Mutating a nanobody against an AraC/XylS-type helix-turn-helix protein

A tryptophan, the largest of the amino acids, sits on one of the helices that form the binding site studied here. It belongs to an HTH AraC/XylS-type domain-containing protein from Actinomycetes, and the binder was a nanobody. All structures and effects below were computed, so they are plausible forecasts that no experiment has checked.

Target sequence: MVSVILDFIDLHLTDADLSPKTIARAHHISVRYLHRLFKEGGTTVGRWIQHRRLEGCRRALTFRRWENVTIGAVANRWGFQSAAHFSRVFRAAYGMSPQEWRETVGHGCQPIRG

Starting nanobody: QVQLVESGGGLVQAGGSLRLSCAASRRLSEFAFMAWFRQAPGKEREFVAKINVVIGTTTYGDSVKGRFTISRDNAEYLVYLQMDSLKPEDTAVYYCAAGGGPLGFYHSLYFDYWGQGTQVTVSS

Structure prediction before any mutation:
Amino acid sequence: MVSVILDFIDLHLTDADLSPKTIARAHHISVRYLHRLFKEGGTTVGRWIQHRRLEGCRRALTFRRWENVTIGAVANRWGFQSAAHFSRVFRAAYGMSPQEWRETVGHGCQPIRG
Amino acid sequence: QVQLVESGGGLVQAGGSLRLSCAASRRLSEFAFMAWFRQAPGKEREFVAKINVVIGTTTYGDSVKGRFTISRDNAEYLVYLQMDSLKPEDTAVYYCAAGGGPLGFYHSLYFDYWGQGTQVTVSS
């Protein structure tokens, strides 16, 4: 069951060294076996990690708590090291840039509770 | 906590129509994407339709394209699935799902929140 690995990824999502190698080592499995588990679920471990990191950024850019934090600082917090790369993958996922998201979806939203 | 509640399921004759609703406890824009999935007995959960709730773009599974339409309400708390030209093979439990599903992935693993499901039965 891959669910233990998914929980581990979420727990370590902001760790800069989170990778297929570190995940496989933590679970005493091969990187090849790890990739097979995710392929059976219709994705790759790398695409899953990117998806979860992008969601962290999107949520941060939605909530007023983060309104005074730069786009670059938000991206860096979730492990994106290139602002250009972050902007491209963010737009591909959500249809707008991180700045556009904060300006249109964010700032006017109530803080999420619960 | 996030809650999704489906409604509108039921029994309908082949060729008929149904409209499913999904009520969210949060504004839809907080999830970025909303989707419908279905699961027939003995089968895996199948992608039906997905909407980017901010910009309005939609994507459909091949088996329902041209017959089903996903949409959202103006108040941004309800997602709909209009199902036309229904077939017996559309018989399933239909689930509303929300959360991060970026990058074109349509597998159920990409969605963080799920409703309880509503039964749709299409008689021949």

Residues are numbered sequentially along each chain, without an antibody numbering scheme. At the start, the nanobody's CDR1 loop lay against target Arg58 and Tyr94, and CDR2 reached target Tyr94, Met96, Trp101 and Val105. CDR3 stretched from target Ala93 past His51 and Trp48 to Gly41. Each mutant was made from the working design, the best so far, and compared with it.

The first mutant combined Gly101Ala and Leu103Ile in CDR3, where the glycine grazed target His51 and the leucine grazed target Ala93. The pair was predicted to stabilize the complex and entered the working design. Ala101 still only brushed His51, but Ile103 packed against target Ala93 and Tyr94 and formed a backbone hydrogen bond with Ala93. Binder Leu109 also gained contact with target Trp48. Both mutations restrict backbone freedom, which may have settled the loop, though their contributions could not be separated.

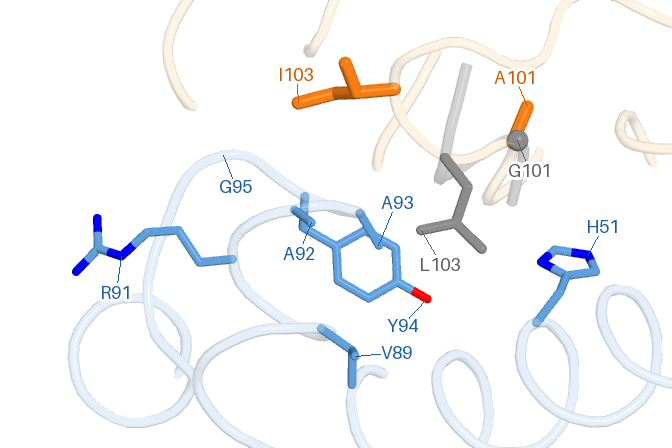
Leu103Ile and Gly101Ala near target His51, Ala93 and Tyr94, with old side chains in gray, new ones in orange and target residues in blue. Only one of the repeated predictions is pictured each time, with dashes for its possible hydrogen bonds; the description keeps to bonds found in a majority of the models.

Gly100Glu and Phe105Val also lay in CDR3. The glycine sat lightly against target His51, Glu55 and Tyr94, while the phenylalanine packed on target Arg47. Together they were predicted to destabilize the complex greatly, and no reliable pose emerged. A carboxylate near Glu55 or the loss of the aromatic ring could have been responsible.

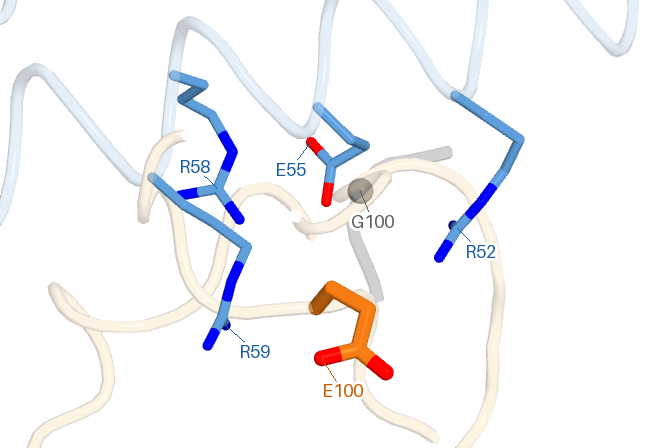
Gly100Glu laid onto the earlier pose, near target Arg52, Glu55, Arg58 and Arg59.

In CDR2, Ile55Gly removed a side chain that rested on target Gly95 and Met96. This was predicted to destabilize the complex. The glycine made no lasting contact, suggesting that nonpolar cover for this target loop was useful.

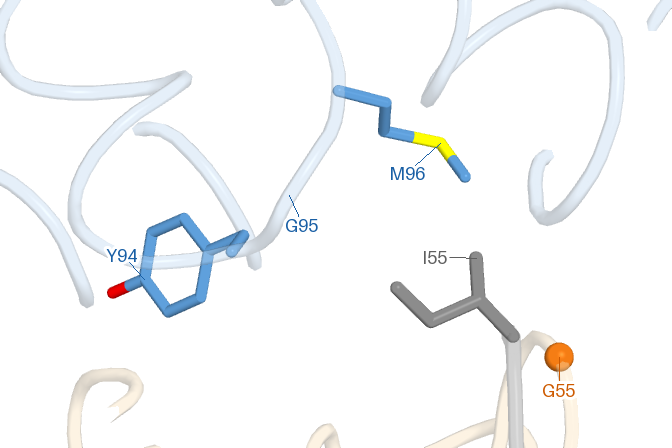
Ile55Gly beside target Tyr94, Gly95 and Met96.

Val54Met and Ala101Gln lengthened two side chains. The valine packed against target Met96, Trp101 and Val105, and the alanine skimmed target His51. The prediction was a strongly destabilized complex. Met54 kept Trp101 and Val105 but traded Met96 for target Thr104, while Gln101 only brushed target Trp48 and Arg52. Either side chain may have been too long for its place.

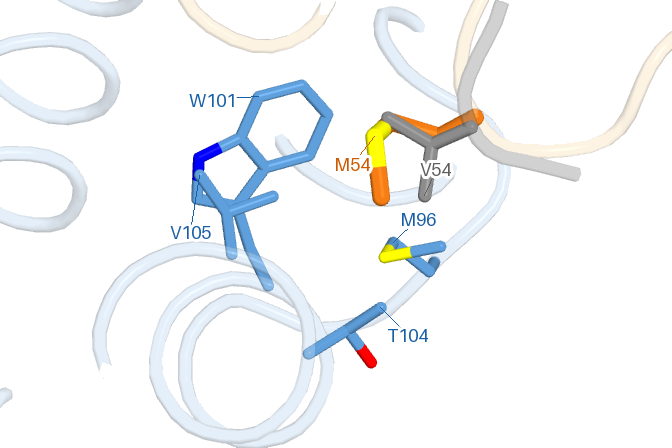
Val54Met among target Met96, Trp101, Thr104 and Val105.

Gly100Met was made alone, at the glycine bordering target His51, Glu55 and Tyr94. It was predicted to destabilize the complex severely, leaving no trustworthy pose. Since methionine is uncharged, the likely problem was lack of room, or a backbone shape that glycine adopts more easily.

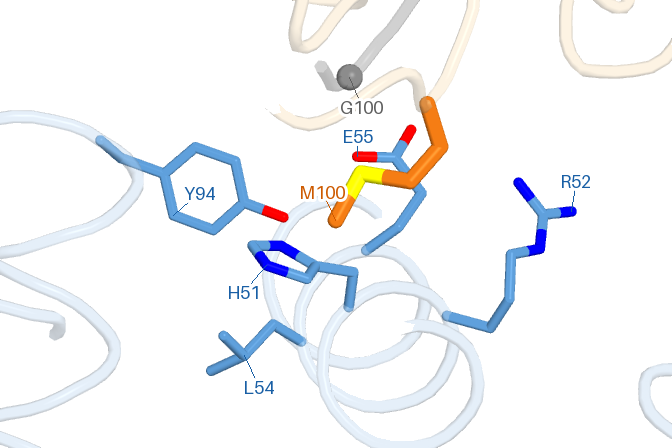
Gly100Met near target His51, Arg52, Glu55 and Tyr94.

The next mutant joined Phe31Glu in CDR1 with Asp112Tyr in CDR3. The phenylalanine grazed target Arg58, and the aspartate lay near the like charge of target Glu55. A large destabilization of the complex was predicted, and the nanobody could not be placed with confidence. Removing a possible repulsion evidently did not make up for whatever else the pair disturbed.

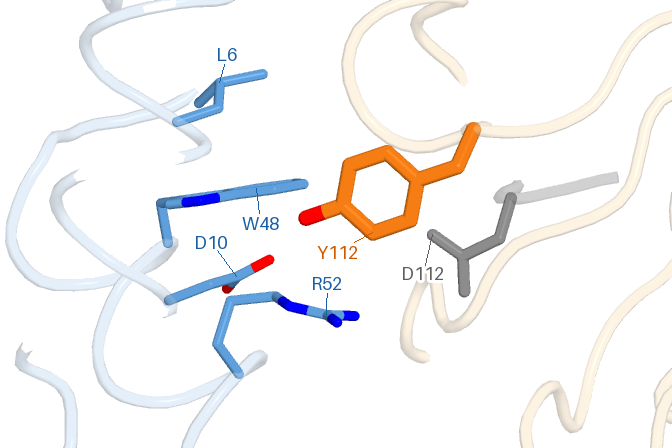
Asp112Tyr near target Leu6, Asp10, Trp48 and Arg52.

Ile103Gly and Tyr110Phe trimmed two CDR3 residues. The isoleucine lay on target Ala93 and Tyr94, and the tyrosine hydrogen-bonded to target Thr43 while packing on Thr43, Trp48 and His51. The mutant was predicted to be far less stable as a complex. Gly103 lost steady contact, and Phe110, lacking a hydroxyl, kept only the packing on Thr43 and Trp48. Binder Leu109 also left Trp48. New contacts from binder Ala101 and Phe105 apparently could not offset these losses.

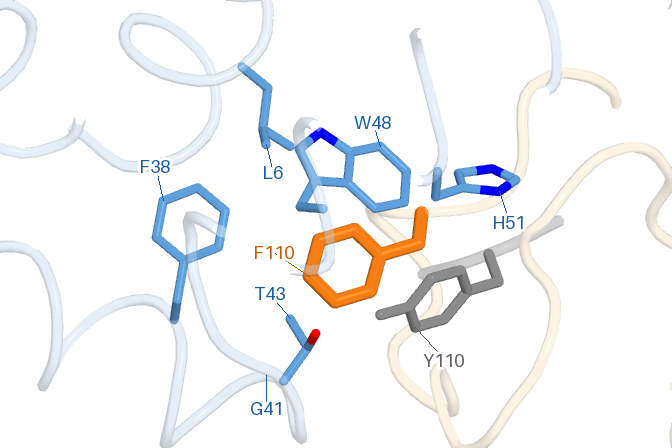
Tyr110Phe near target Thr43, Trp48 and His51.

Phe33Leu changed a CDR1 residue that packed against target Tyr94. On its own, it was predicted to destabilize the complex sharply, and no dependable pose was found. The flat ring may have been needed to meet the tyrosine or to support the nanobody's own loops.

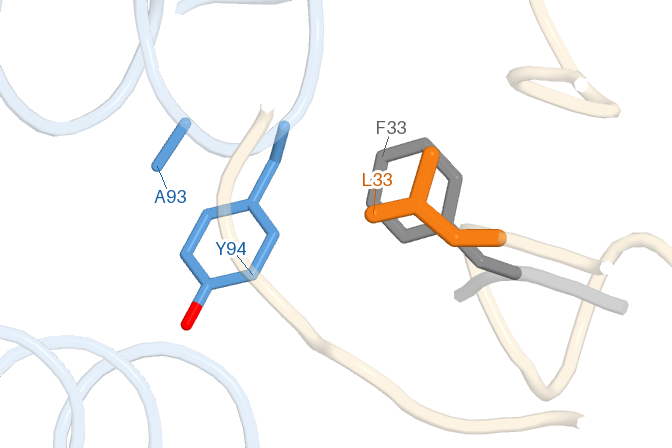
Phe33Leu beside target Ala93 and Tyr94.

Ile55Leu and Ile103Val were conservative mutations, the former at the contact with target Gly95 and Met96 and the latter at target Ala93 and Tyr94. They were predicted to destabilize the complex. Leu55 kept both partners, whereas Val103 held neither its packing nor its backbone hydrogen bond, and binder Tyr110 slipped off target His51. The contacts pointed toward the shorter valine, although it was not tested alone.

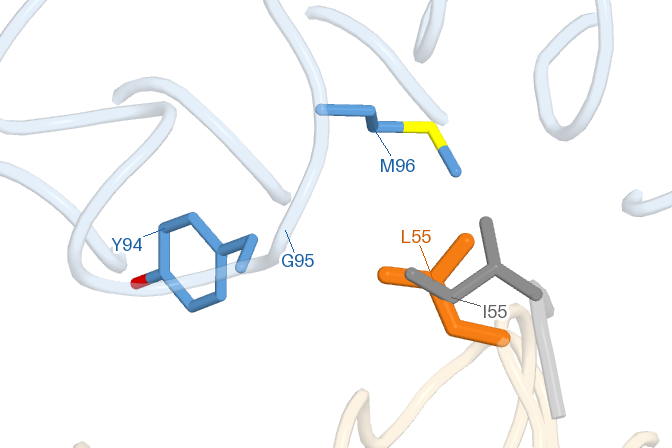
Ile55Leu beside target Tyr94, Gly95 and Met96.

His107Arg replaced a CDR3 histidine that packed on target Gly41. The mutation was predicted to stabilize the complex and was carried forward. The arginine itself made no steady contact, but the pose shifted. Binder Ile103 moved from target Ala93 to Trp48 and His51, and binder Phe33 lost its packing on target Tyr94. Binder Phe105 now sat in a largely hydrophobic patch around target Val2, Leu6, Phe38 and Trp48. The benefit probably came from this rearrangement, though the contacts did not show why arginine caused it.

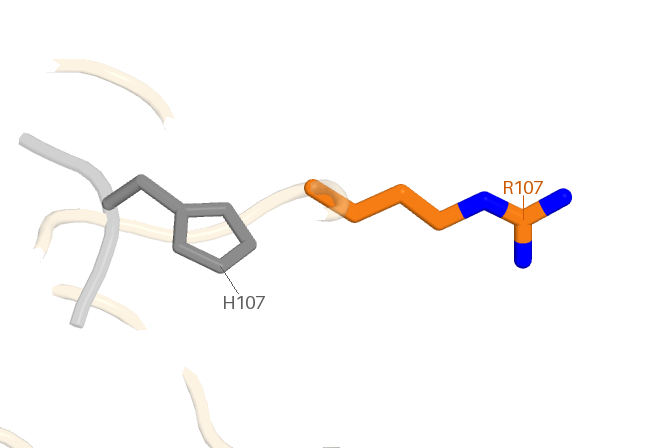
His107Arg, with the old binder laid onto the new pose and no target residue close enough to be drawn.

Ile103Leu was then paired with Tyr106Thr. The isoleucine packed on target Trp48 and His51. The tyrosine packed on target Val2, Glu40 and Gly41 and hydrogen-bonded to the backbones of target Leu37 and Gly41. The complex was predicted to be greatly destabilized. In a shifted pose, Leu103 lay against target Ala93, Thr106 had no steady partner, and binder Phe105 left target Val2, Leu6 and Phe38. The pair seemed to undo the arrangement that had buried the phenylalanine.

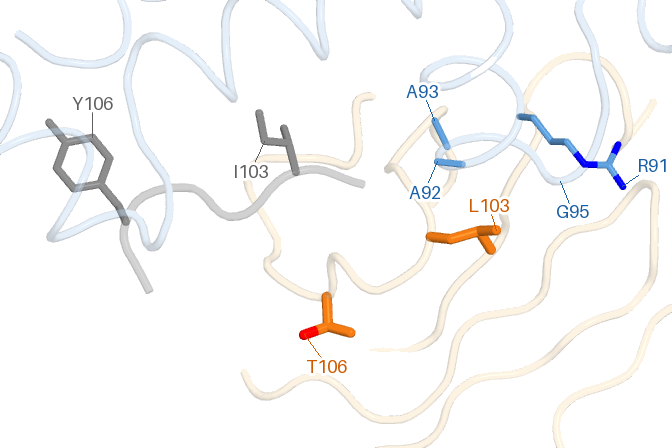
Ile103Leu and Tyr106Thr, with the old binder laid onto the new pose, near target Arg91, Ala92, Ala93 and Gly95.

Phe31Glu was next made by itself, when the ring only brushed target Arg58 and Trp101. It was predicted to destabilize the complex heavily. The glutamate formed a salt bridge with target Arg59 but also approached target Glu55. Repulsion, or loss of a ring that shaped CDR1, may have outweighed the new ion pair.

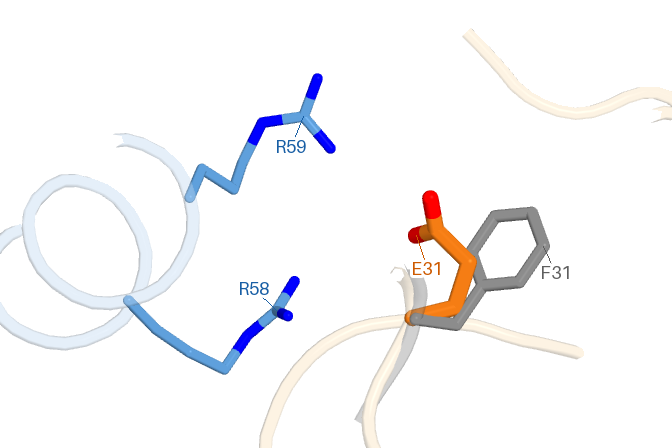
Phe31Glu near target Arg58 and Arg59.

Asn52Gln in CDR2 came with Phe105Trp in CDR3. The asparagine hydrogen-bonded to the backbone of target Tyr94, and the phenylalanine touched target Val2, Leu6, Phe38, Gly41, Thr43 and Trp48. These mutations were predicted to stabilize the complex, and both joined the working design. Each new residue kept its predecessor's partners. Binder Ile55 regained target Gly95 and Met96, while binder Val54 lost Met96 and binder Tyr106 lost target Val2. The larger indole may have filled the patch better, but the glutamine could equally have helped by adjusting CDR2.

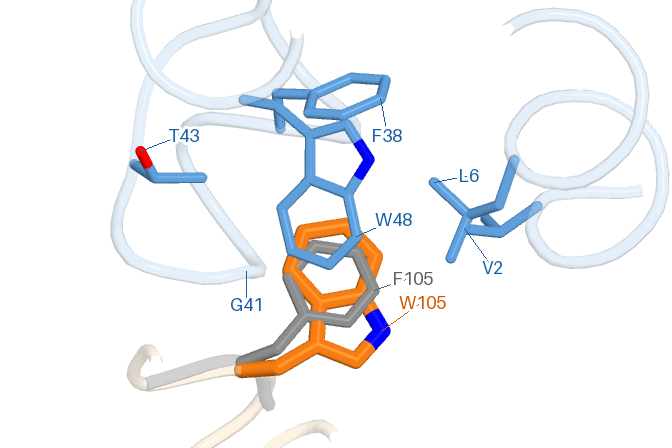
Phe105Trp among target Val2, Leu6, Phe38, Gly41, Thr43 and Trp48.

Phe33Ile and Tyr106Asp exchanged two aromatic residues, one grazing target Ala93 and the other engaging target Leu37, Glu40 and Gly41. Major destabilization of the complex was predicted. The pose moved, Ile33 made no steady contact, and Asp106 retained only the backbone hydrogen bond with Gly41. Binder Gln52 also lost its bond to target Tyr94. A short acid probably made a poor substitute for a ring lying against Glu40, though the CDR1 mutation may have shared the blame.

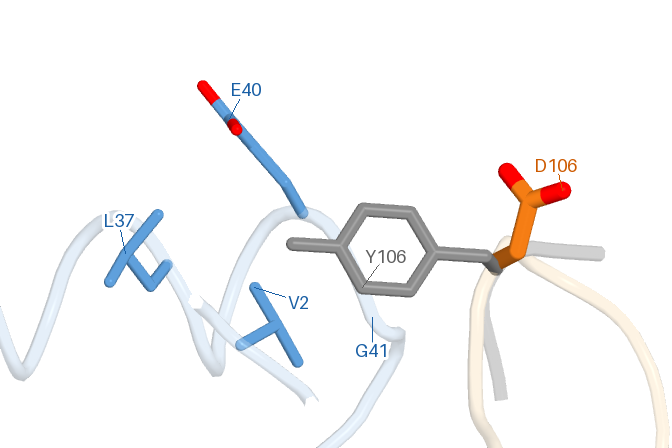
Tyr106Asp near target Val2, Leu37, Glu40 and Gly41.

Trp105Phe was combined with Ser108Glu. The tryptophan occupied the patch around target Leu6 and Phe38, while the serine had no regular partner. This mutant was predicted to destabilize the complex. The pose shifted, placing Phe105 on target Arg47, and Glu108 found no partner either. Binder Ala101 lost target His51, Ala93 and Tyr94, despite a few gains elsewhere. Phenylalanine had occupied the patch in an earlier design, so the smaller ring alone might not explain the move.

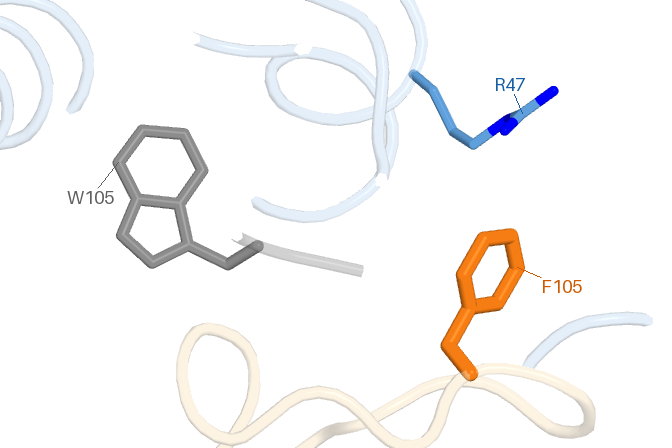
Trp105Phe, with the old binder laid onto the new pose, beside target Arg47.

Gly100Asp and Tyr113Asp put two acids into CDR3, where the glycine skimmed target Glu55 and the tyrosine skimmed target Arg59. They were predicted to destabilize the complex drastically, and no convincing pose remained. Crowding and repulsion at position 100 would fit the earlier mutants, but loss of the tyrosine may also have mattered.

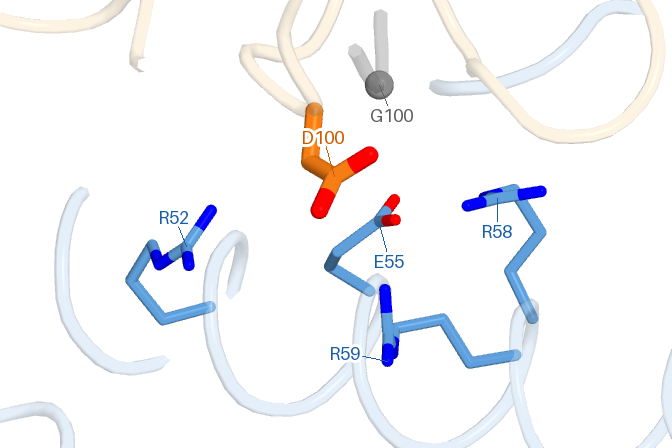
Gly100Asp near target Arg52, Glu55, Arg58 and Arg59.

Gly100Ser and Tyr106Phe were smaller changes, to the glycine beside target Glu55 and the tyrosine at target Leu37, Glu40 and Gly41. The prediction was a destabilized complex. Ser100 hydrogen-bonded to target His51 and packed on Glu55, while Phe106 kept Glu40 and Gly41 but lost the bond to Leu37. The missing hydroxyl, or strain from even a small side chain at position 100, could account for the result.

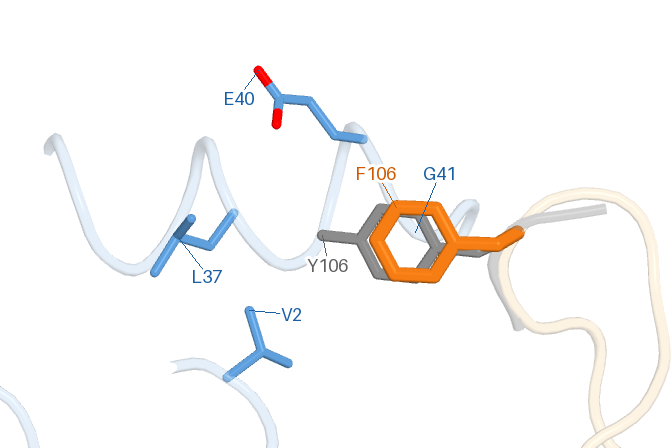
Tyr106Phe near target Val2, Leu37, Glu40 and Gly41.

Trp105Ala and Tyr106Pro replaced the neighboring aromatic residues that covered target Val2, Leu6, Phe38 and Trp48 and the stretch from Leu37 to Gly41. The complex was predicted to be profoundly destabilized. Neither new residue held a contact, the pose shifted, and binder Ile103 left target Trp48. Much buried surface was probably lost, and proline also lacks the backbone NH needed to donate a hydrogen bond.

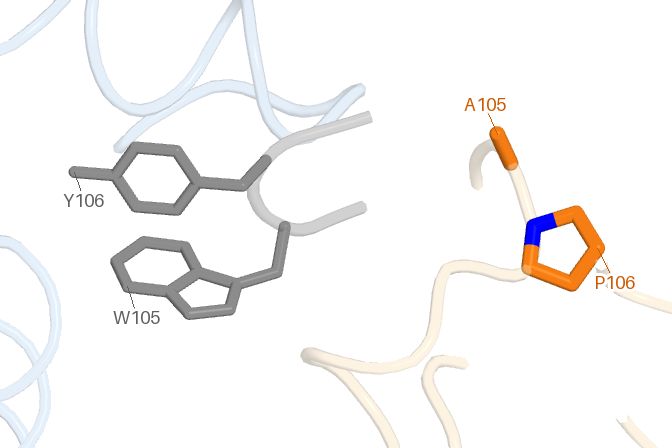
Trp105Ala and Tyr106Pro, with the old binder laid onto the new pose and no target residue close enough to be drawn.

The best design overall carried Asn52Gln, Gly101Ala, Leu103Ile, Phe105Trp and His107Arg. It was predicted to form a far more stable complex than the starting nanobody, and its interface was modelled with confidence.

Final nanobody: QVQLVESGGGLVQAGGSLRLSCAASRRLSEFAFMAWFRQAPGKEREFVAKIQVVIGTTTYGDSVKGRFTISRDNAEYLVYLQMDSLKPEDTAVYYCAAGGAPIGWYRSLYFDYWGQGTQVTVSS

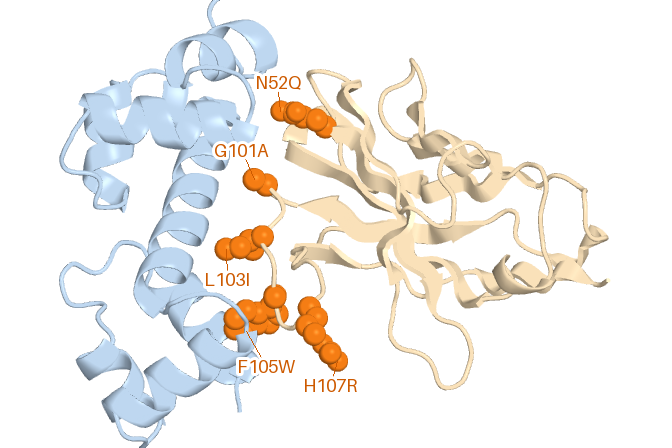
The whole final complex, with the target in pale blue, the binder in pale orange and side chains that differ from the start as orange spheres.

The predictions favored a binder that brought a large aromatic residue, Trp105, to the patch formed by target Val2, Leu6, Phe38 and Trp48. Beside it, binder Tyr106 supplied a ring for target Glu40 and Gly41 and a hydrogen bond to the Leu37 backbone. Binder Ile103 and Tyr110 packed on target Trp48, and the small Ala101 fitted against target His51, Ala93 and Tyr94. Arginine was preferred to histidine at binder position 107, apparently for its effect on the pose. In CDR2, the favored residues were an amide at 52 for the target Tyr94 backbone, and branched hydrophobic side chains at 54 and 55 for target Trp101, Val105 and Met96.

The predictions also favored keeping binder Gly100 and the phenylalanines at 31 and 33, despite their slight final contacts. They argued against shrinking the hydrophobic contact residues and against adding acids near target Glu55 or Glu40, although much of that evidence came from paired mutations.